The target was a rubrerythrin diiron-binding domain-containing protein from unclassified Elusimicrobiota.

Target sequence (possibly one domain of the protein): MKKINSLEFALNFEAKGTALYLKLAKNTKNIISKQLFYSLASQEVDHAKKADEIYEVLGKGEKNKNVLSKILPSVELSLKEFFLKAKNIDLKKDIQNIKGYELAMEMEIKGYNVYKNFSKDANNVLESNFFEKLMAQEKEHLDSLRNVYYYLTDTGDWFEEEESKVWSWMNI

Starting minibinder: MDEEELRRLSRVVRDTLVNTLQQLVSRIDKIMVYAPKSSGDGAEKAREKLRKLYRIEDELFEDLEDFDKEMEEFDREERRRRR

A model of the two together, with the target as the first chain:
Amino acid sequence: MKKINSLEFALNFEAKGTALYLKLAKNTKNIISKQLFYSLASQEVDHAKKADEIYEVLGKGEKNKNVLSKILPSVELSLKEFFLKAKNIDLKKDIQNIKGYELAMEMEIKGYNVYKNFSKDANNVLESNFFEKLMAQEKEHLDSLRNVYYYLTDTGDWFEEEESKVWSWMNI
Amino acid sequence: MDEEELRRLSRVVRDTLVNTLQQLVSRIDKIMVYAPKSSGDGAEKAREKLRKLYRIEDELFEDLEDFDKEMEEFDREERRRRR
Repeated sequence: MKKINSLEFALNFEAKGTALYLKLAKNTKNIISKQLFYSLASQEVDHAKKADEIYEVLGKGEKNKNVLSKILPSVELSLKEFFLKAKNIDLKKDIQNIKGYELAMEMEIKGYNVYKNFSKDANNVLESNFFEKLMAQEKEHLDSLRNVYYYLTDTGDWFEEEESKVWSWMNI
Repeated sequence: MDEEELRRLSRVVRDTLVNTLQQLVSRIDKIMVYAPKSSGDGAEKAREKLRKLYRIEDELFEDLEDFDKEMEEFDREERRRRR
């Protein structure tokens, strides 16, 4: 068994992501980082749950059933609500583990690229749609990591030269 | 620093941790419902997934316990300062 199908890869990748985010959340004292990392871990668990569902549906031969829907709120919305509650709190206190952010962003970039290819190579609509949604959510995860990283380090252009889309509610 | 706001933010973080745990438990339950009975590599793959998930579940419960102990210590220290 030297082949890795795309759903097995996704399940393994999301499990590694869950473990990474939980470790990062446990090892930081910075409260907005804790909120971000636990939120991302929850998203990774949800991705794995959906991959399990697709695996079961495909095993039953129901390749065109559109059973997936997004049920979790976005990480951006969760962080916005958290930030608004923190008006009198220094969210830049106890900044730690900048390397953890860089590792997490590299993981999300890898996931985005892999899921993009899985979506293009899928043999059925169910898998194609699933990997398209995962690809988009990996981009959202990367954006969340980037925005919080920029906020914590006061660095506006760490990853890009022409992309400067940061959340407006953090830009001041 | 506003200690009441920090306490509120800490509760939000705790709720997010609990939500992550709930998502994990829900996934474990689904695997147990849908797992193949006893034949082939499907059943072995399900058992391997469960072992990994139970390990993560244990870590999350430990994190939650540690979090609650830290919040209790914070509350006790705050009461001492107000005396």

The structures and effects described here came from computation rather than measurement, so they are plausible but unverified predictions.

## Round 1

With Glu5→Leu and Leu9→Ala in the binder, binding was predicted to be compromised. Binder Leu9 had nestled among target Phe82, Lys85, Ala86 and Ile89, whereas alanine reached only Phe82. Binder Leu5 kept glutamate's contact with target Ile89 and added Asn88. Uncovering a largely hydrophobic patch was a plausible cost, but this round could not separate the two substitutions. Neither was kept.

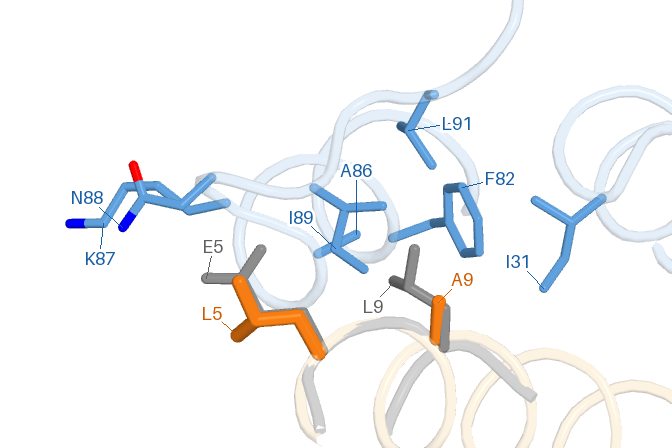
Binder Leu9→Ala and Glu5→Leu near target Phe82, Ala86, Asn88 and Ile89, with old side chains gray, new ones orange and target residues blue. Each close-up shows one of several predicted models, with close polar atoms joined by dashes; the text follows the consensus of the predictions, so the two can differ.

## Round 2

The short version for binder Val13→Leu, Lys30→Phe, Ile31→Met and Phe67→Trp: much worse predicted binding. Binder Val13 had sat against target Ile31, Lys34, Gln35, Tyr38 and Phe82, and binder Lys30 had formed a salt bridge with target Glu53. The other two positions had only grazed the target. The variant could not be placed reliably, so crowding by bulkier side chains remained a guess.

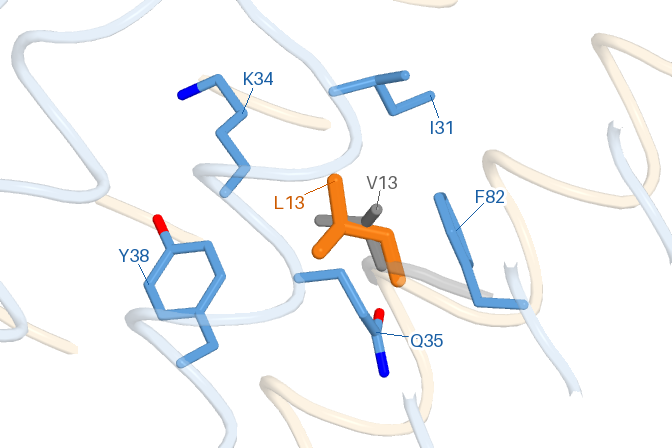
Binder Val13→Leu among target Ile31, Lys34, Gln35, Tyr38 and Phe82.

## Round 3

With binder Leu24→Phe, modelled binding fell sharply. The leucine had only brushed target Val45, yet its replacement left no dependable bound arrangement. The rigid aromatic ring may have needed more room than was available: a light contact does not guarantee space for a larger residue.

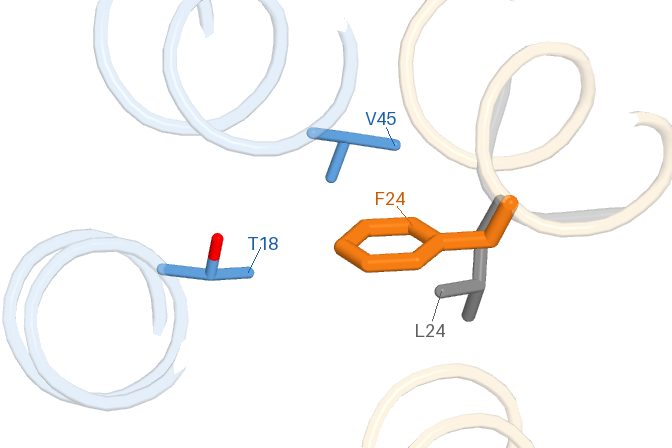
Binder Leu24→Phe, superimposed on the earlier design's pose, near target Thr18 and Val45.

## Round 4

Ile31→Asp in the binder gave a far poorer predicted binder than the best design so far. The isoleucine had lightly touched target Asp52, and with aspartate no convincing complex emerged. Repulsion between neighboring carboxylates was a reasonable inference, although aspartate also tends to destabilize helices.

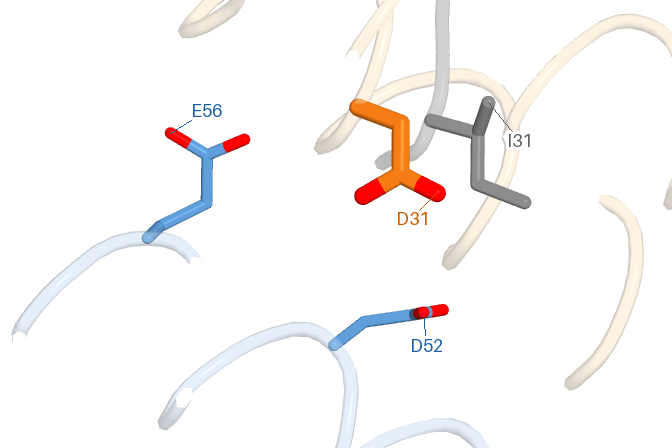
Binder Ile31→Asp, overlaid on the earlier design's pose, beside target Asp52 and Glu56.

## Round 5

When binder Phe61→Arg was made, binding was predicted to improve, and the substitution was carried forward. Neither residue at this second-helix position touched the target steadily, but neighboring binder Glu62 gained a salt bridge with target Lys26. The benefit therefore seemed indirect, perhaps because exchanging a hydrophobic ring for a charged chain changed how the helix settled.

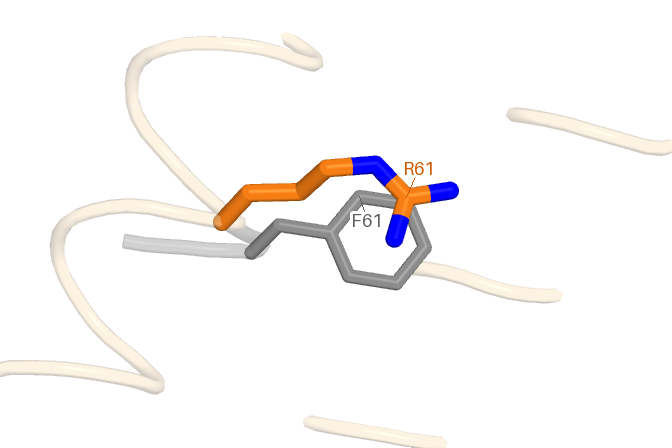
Binder Phe61→Arg, with no target residue close enough to be drawn.

## Round 6

In brief, binder Leu9→Tyr, Gln23→Ala, Leu24→Ala and Lys49→Glu meant much weaker computed binding. Binder Tyr9 touched target Ile31, Phe82 and Ile89 but let go of Lys85 and Ala86. Binder Ala23 rested on target Val45, giving up glutamine's hydrogen bond to Ser42, while binder Ala24 still only grazed that valine. Reversing the charge at binder position 49 removed its salt bridge with target Asp52.

Binder Asn19 and Thr20 also lost hydrogen bonds, although binder Lys52 gained one to target Asn12. With losses so widespread, no single substitution could be blamed.

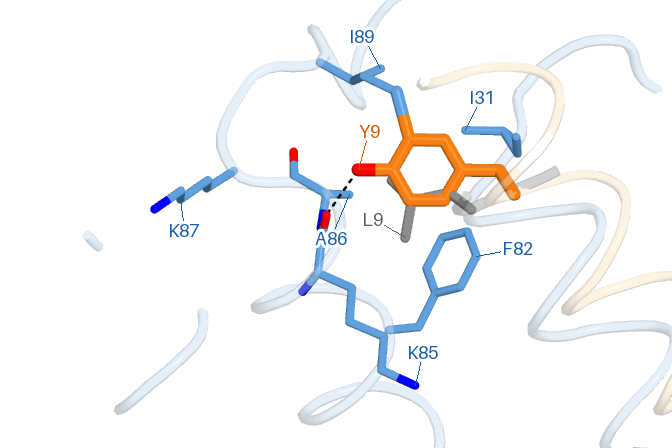
Binder Leu9→Tyr near target Ile31, Phe82, Lys85, Ala86 and Ile89.

## Round 7

With binder Lys49→Gln and Leu60→Ala, predicted binding went up, and both were kept. Binder position 49 traded its salt bridge with target Asp52 for a hydrogen bond to target Asn12, a natural partner for a neutral amide. Binder Ala60 retained little of leucine's contact with target Leu22.

Elsewhere, binder Lys45 settled against target Glu8, binder Lys52 hydrogen-bonded to target Asn12, and binder Ile56 met target Ala19. The second helix may have seated better overall, though the credit belonged to the pair.

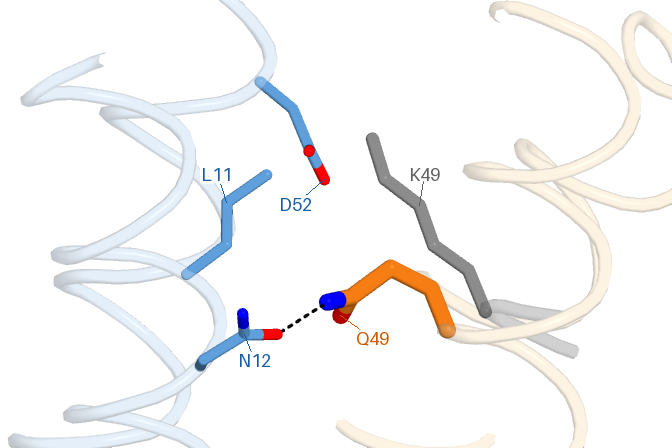
Binder Lys49→Gln with target Leu11, Asn12 and Asp52.

## Round 8

Val13→Asp, Arg27→Tyr, Lys45→Arg and Lys52→Asn in the binder gave a better predicted binder than the best design so far, and all four were carried forward. Binder Asp13 gave up valine's contacts with target Ile31 and Tyr38 but hydrogen-bonded to the backbone of target Gln35. Binder Tyr27 replaced a salt bridge to target Asp52 with hydrogen bonds to that residue and the target's Ala48 backbone. Tyrosine plausibly suited this spot by offering both a flat packing surface and a hydroxyl.

Binder Arg45 preserved the salt bridge with target Glu8 and also reached Leu11 and Tyr55. Binder Asn52 and Gln49 were left without hydrogen bonds to target Asn12. This round did not isolate the source of the gain.

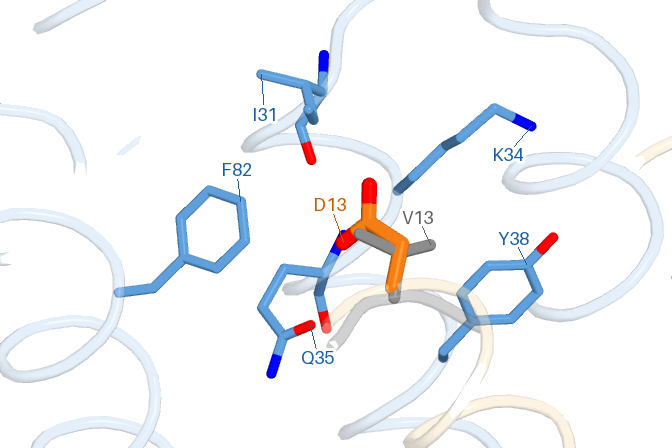
Binder Val13→Asp among target Ile31, Lys34, Gln35, Tyr38 and Phe82.

## Round 9

When binder Asp13→Ile was made, predicted binding was essentially untouched, so aspartate stayed. Isoleucine recovered the contacts with target Ile31 and Tyr38 but lost the backbone hydrogen bond to Gln35. Binder Glu5 gained hydrogen bonds to target Asn88, while binder Asp63 and Phe67 lost hold of target Tyr38. These exchanges apparently balanced, suggesting that position 13 did not need a charge.

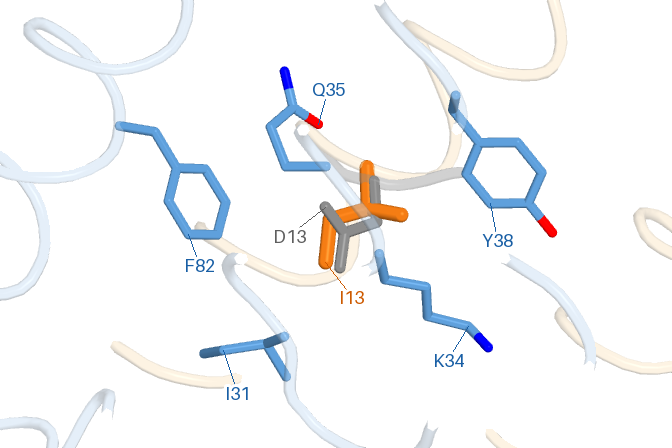
Binder Asp13→Ile among target Ile31, Lys34, Gln35, Tyr38 and Phe82.

## Round 10

The short version for binder Leu9→Ala alone: worse predicted binding. Leucine had spanned target Ile31, Phe82, Lys85, Ala86 and Ile89, and alanine kept only Ile31. Binder Val12 and Asp13 also lost target Phe82, and binder Glu5 lost target Ile89. New contacts with target Ser39 and Lys26 did not compensate. Leucine's bulk probably both filled the hydrophobic patch and held its neighbors in place.

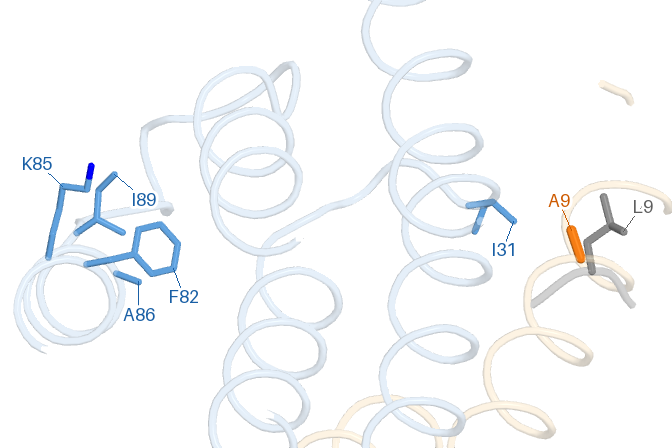
Binder Leu9→Ala facing target Ile31, Phe82, Lys85, Ala86 and Ile89.

## Round 11

With binder Glu5→Leu alone, computed binding dropped steeply. The glutamate had leaned on target Ile89, and the variant had no trustworthy placement. The contacts did not explain this, especially as leucine had been accommodated here in round 1, in a different sequence background.

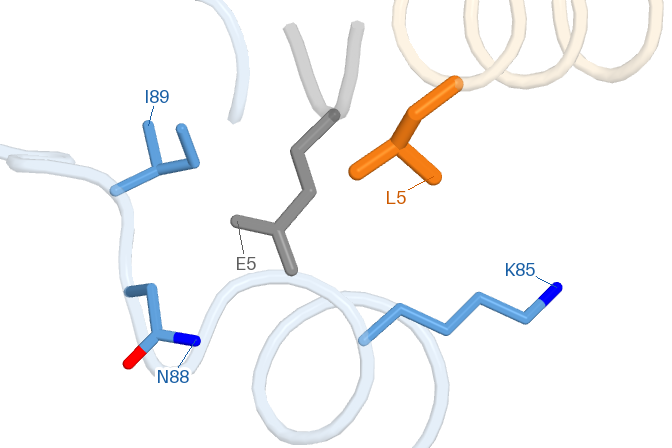
Binder Glu5→Leu, superimposed on the earlier design's pose, near target Lys85, Asn88 and Ile89.

## Round 12

Asp2→Val and Arg8→Glu in the binder were predicted to be on par with the best design so far, and were not kept. Binder Val2 only skimmed target Asn88 and Ile89. Binder Glu8 formed a salt bridge with target Lys85, where arginine had lacked a steady partner. Binder Glu5 also engaged target Asn88, while binder Phe67 lost target Lys34. The new charge pair may have added little because water competes for charged groups.

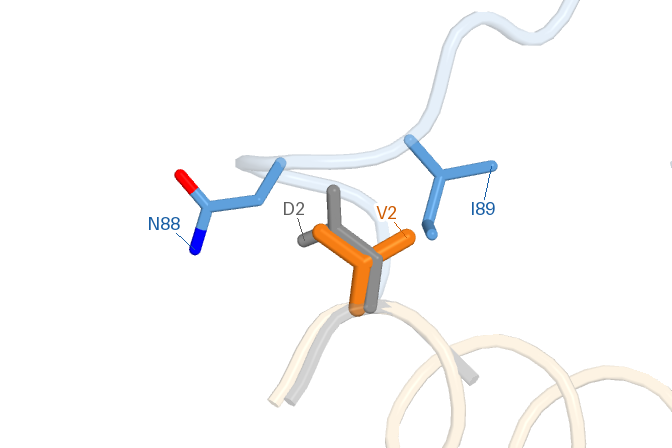
Binder Asp2→Val beside target Asn88 and Ile89.

## Round 13

When binder Asp66→Asn was made, binding was expected to remain about the same, and aspartate was retained. Both side chains only brushed target Lys26, against which binder Glu62 now also rested. The charge at position 66 seemed dispensable, perhaps because Glu62 already paired with that lysine.

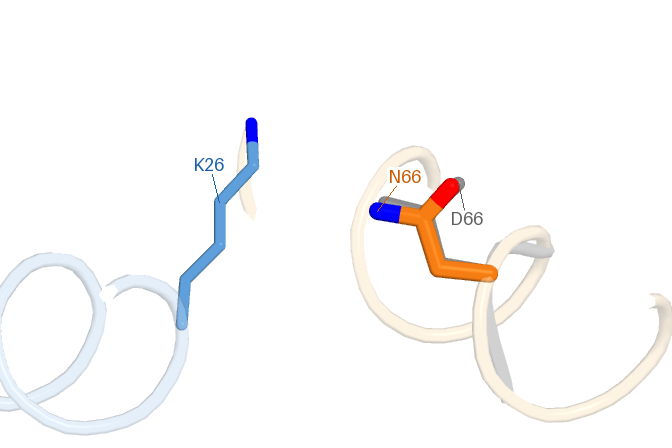
Binder Asp66→Asn beside target Lys26.

## Round 14

In brief, binder Asn19→Tyr, Ile31→Val, Asp41→Glu and Ala60→Asp meant far worse modelled binding. Binder Asn19 and Asp41 had lacked steady target contacts, while binder Ile31 and Ala60 had grazed target Asp52 and Leu22, respectively. No reliable complex emerged. Placing a carboxylate beside the target's hydrophobic Leu22 was one possible cause, but it was not tested alone.

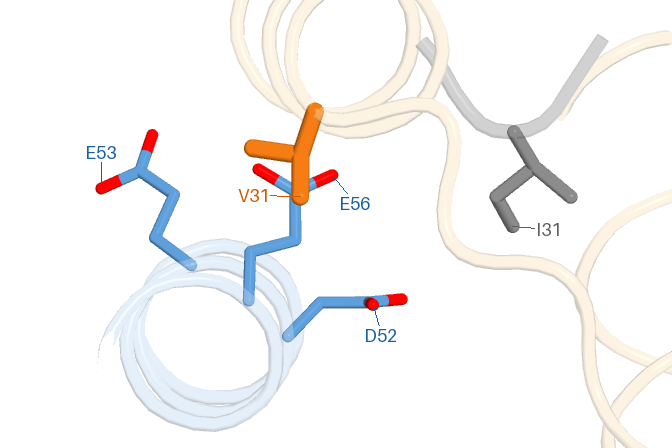
Binder Ile31→Val, overlaid on the earlier design's pose, near target Asp52, Glu53 and Glu56.

## Round 15

With binder Asn19→Tyr alone, predicted binding stayed put, and asparagine was retained. The tyrosine lay against target Ser42, but binder Gln23 lost its hydrogen bond to that serine, an apparently even exchange. Tyrosine by itself therefore did not account for the previous round's large decline.

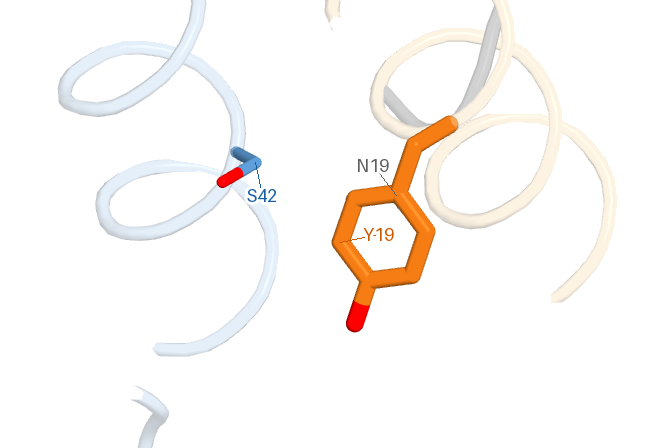
Binder Asn19→Tyr beside target Ser42.

## Round 16

Val12→Thr and Tyr34→Lys in the binder gave a far poorer predicted binder than the best design so far. Binder Val12 had rested on target Phe82, and binder Tyr34 had both leaned on and hydrogen-bonded to target Asp52. The variant could not be positioned with confidence. Threonine put a hydroxyl at a hydrophobic contact, and lysine, despite its complementary charge, lacked tyrosine's rigid ring; either might have mattered.

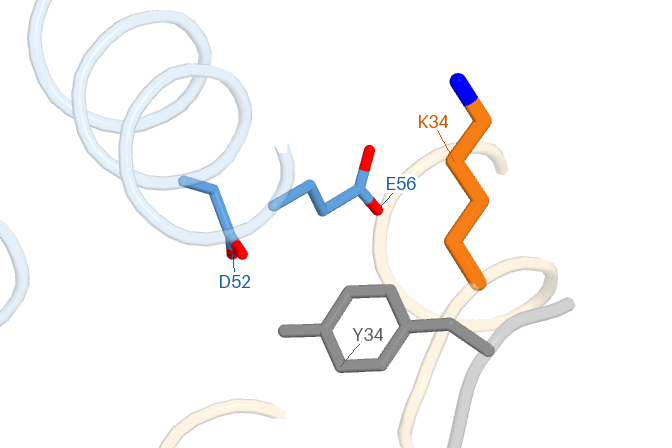
Binder Tyr34→Lys, superimposed on the earlier design's pose, near target Asp52 and Glu56.

## Round 17

When binder Thr16→Ile and Lys30→Ser were made, binding was predicted to be severely compromised. Binder Thr16 had hydrogen-bonded to target Gln35 and touched Tyr38, while binder Lys30 had lain along target Lys49 and Glu53. Isoleucine lacks the hydroxyl for that bond, and serine lacks lysine's reach. With no credible bound arrangement, their shares of the loss stayed unknown.

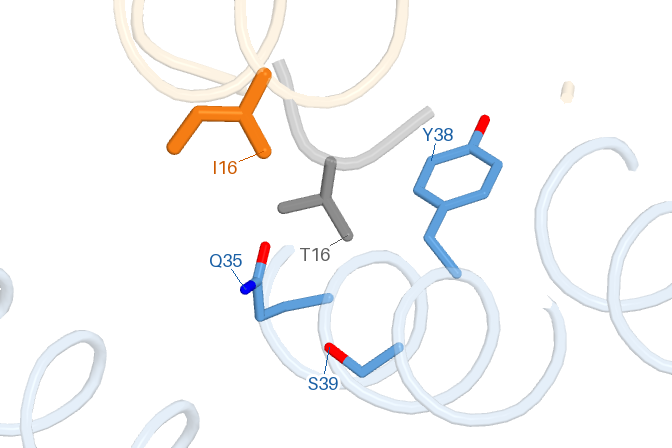
Binder Thr16→Ile, overlaid on the earlier design's pose, near target Gln35, Tyr38 and Ser39.

## Round 18

The short version for binder Lys30→Met: no real change in predicted binding, so lysine stayed. Methionine kept the contacts with target Lys49 and Glu53 and added Asp52. Binder Arg45 gained a salt bridge with target Asp52 and binder Gln49 settled against target Leu11, while binder Ile56 lost target Thr18. A long, flexible side chain seemed sufficient at position 30, even without a charge.

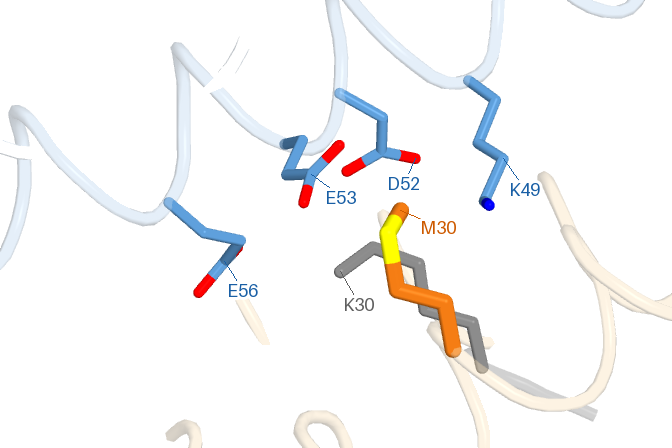
Binder Lys30→Met near target Lys49, Asp52, Glu53 and Glu56.

## The resulting design

The overall best design came from round 8 and was predicted to bind far better than the start. It carried Val13→Asp, Arg27→Tyr, Lys45→Arg, Lys49→Gln, Lys52→Asn, Leu60→Ala and Phe61→Arg.

Final sequence: MDEEELRRLSRVDRDTLVNTLQQLVSYIDKIMVYAPKSSGDGAERAREQLRNLYRIEDEAREDLEDFDKEMEEFDREERRRRR

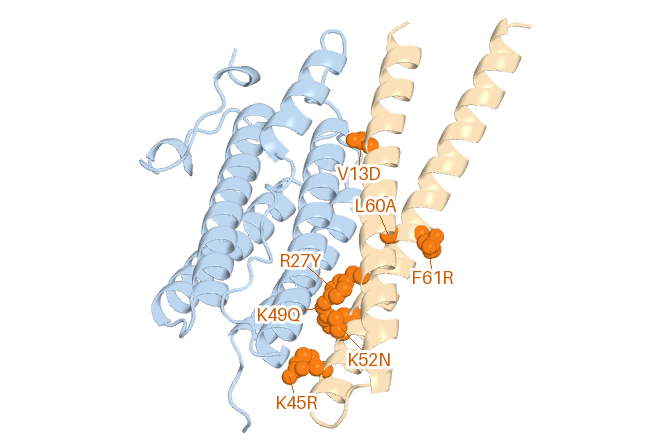
The whole final complex, with the target pale blue, the binder pale orange and side chains that differ from the start as orange spheres.

On the binder's first helix, the predictions favored hydrophobic cover for the target patch around Phe82 and Ile89, most clearly from binder Leu9, with Val12 alongside. Farther along, the favored design was polar: binder Thr16, Thr20, Gln23 and Ser26 hydrogen-bonded to target Gln35, the Tyr38 backbone, Ser42 and Lys49, respectively. Binder Tyr27 and Tyr34 combined packing with hydrogen bonds at target Asp52.

On the second helix, the favored design matched charges, pairing binder Arg45 with target Glu8 and binder Glu62 with target Lys26. Neutral binder Gln49 hydrogen-bonded to the target's Leu11 backbone, while binder Ile56 and Phe67 supplied hydrophobic contacts. Most of these residues were not tested singly, but binder Arg61 was, and it was preferred to phenylalanine despite having no steady target contact.

The predictions tolerated binder Ile13, Tyr19, Met30 and Asn66. They argued against shrinking binder Leu9 to alanine, replacing binder Glu5 with leucine, enlarging binder Leu24 to phenylalanine, or placing aspartate at binder position 31 beside the target's acidic Asp52.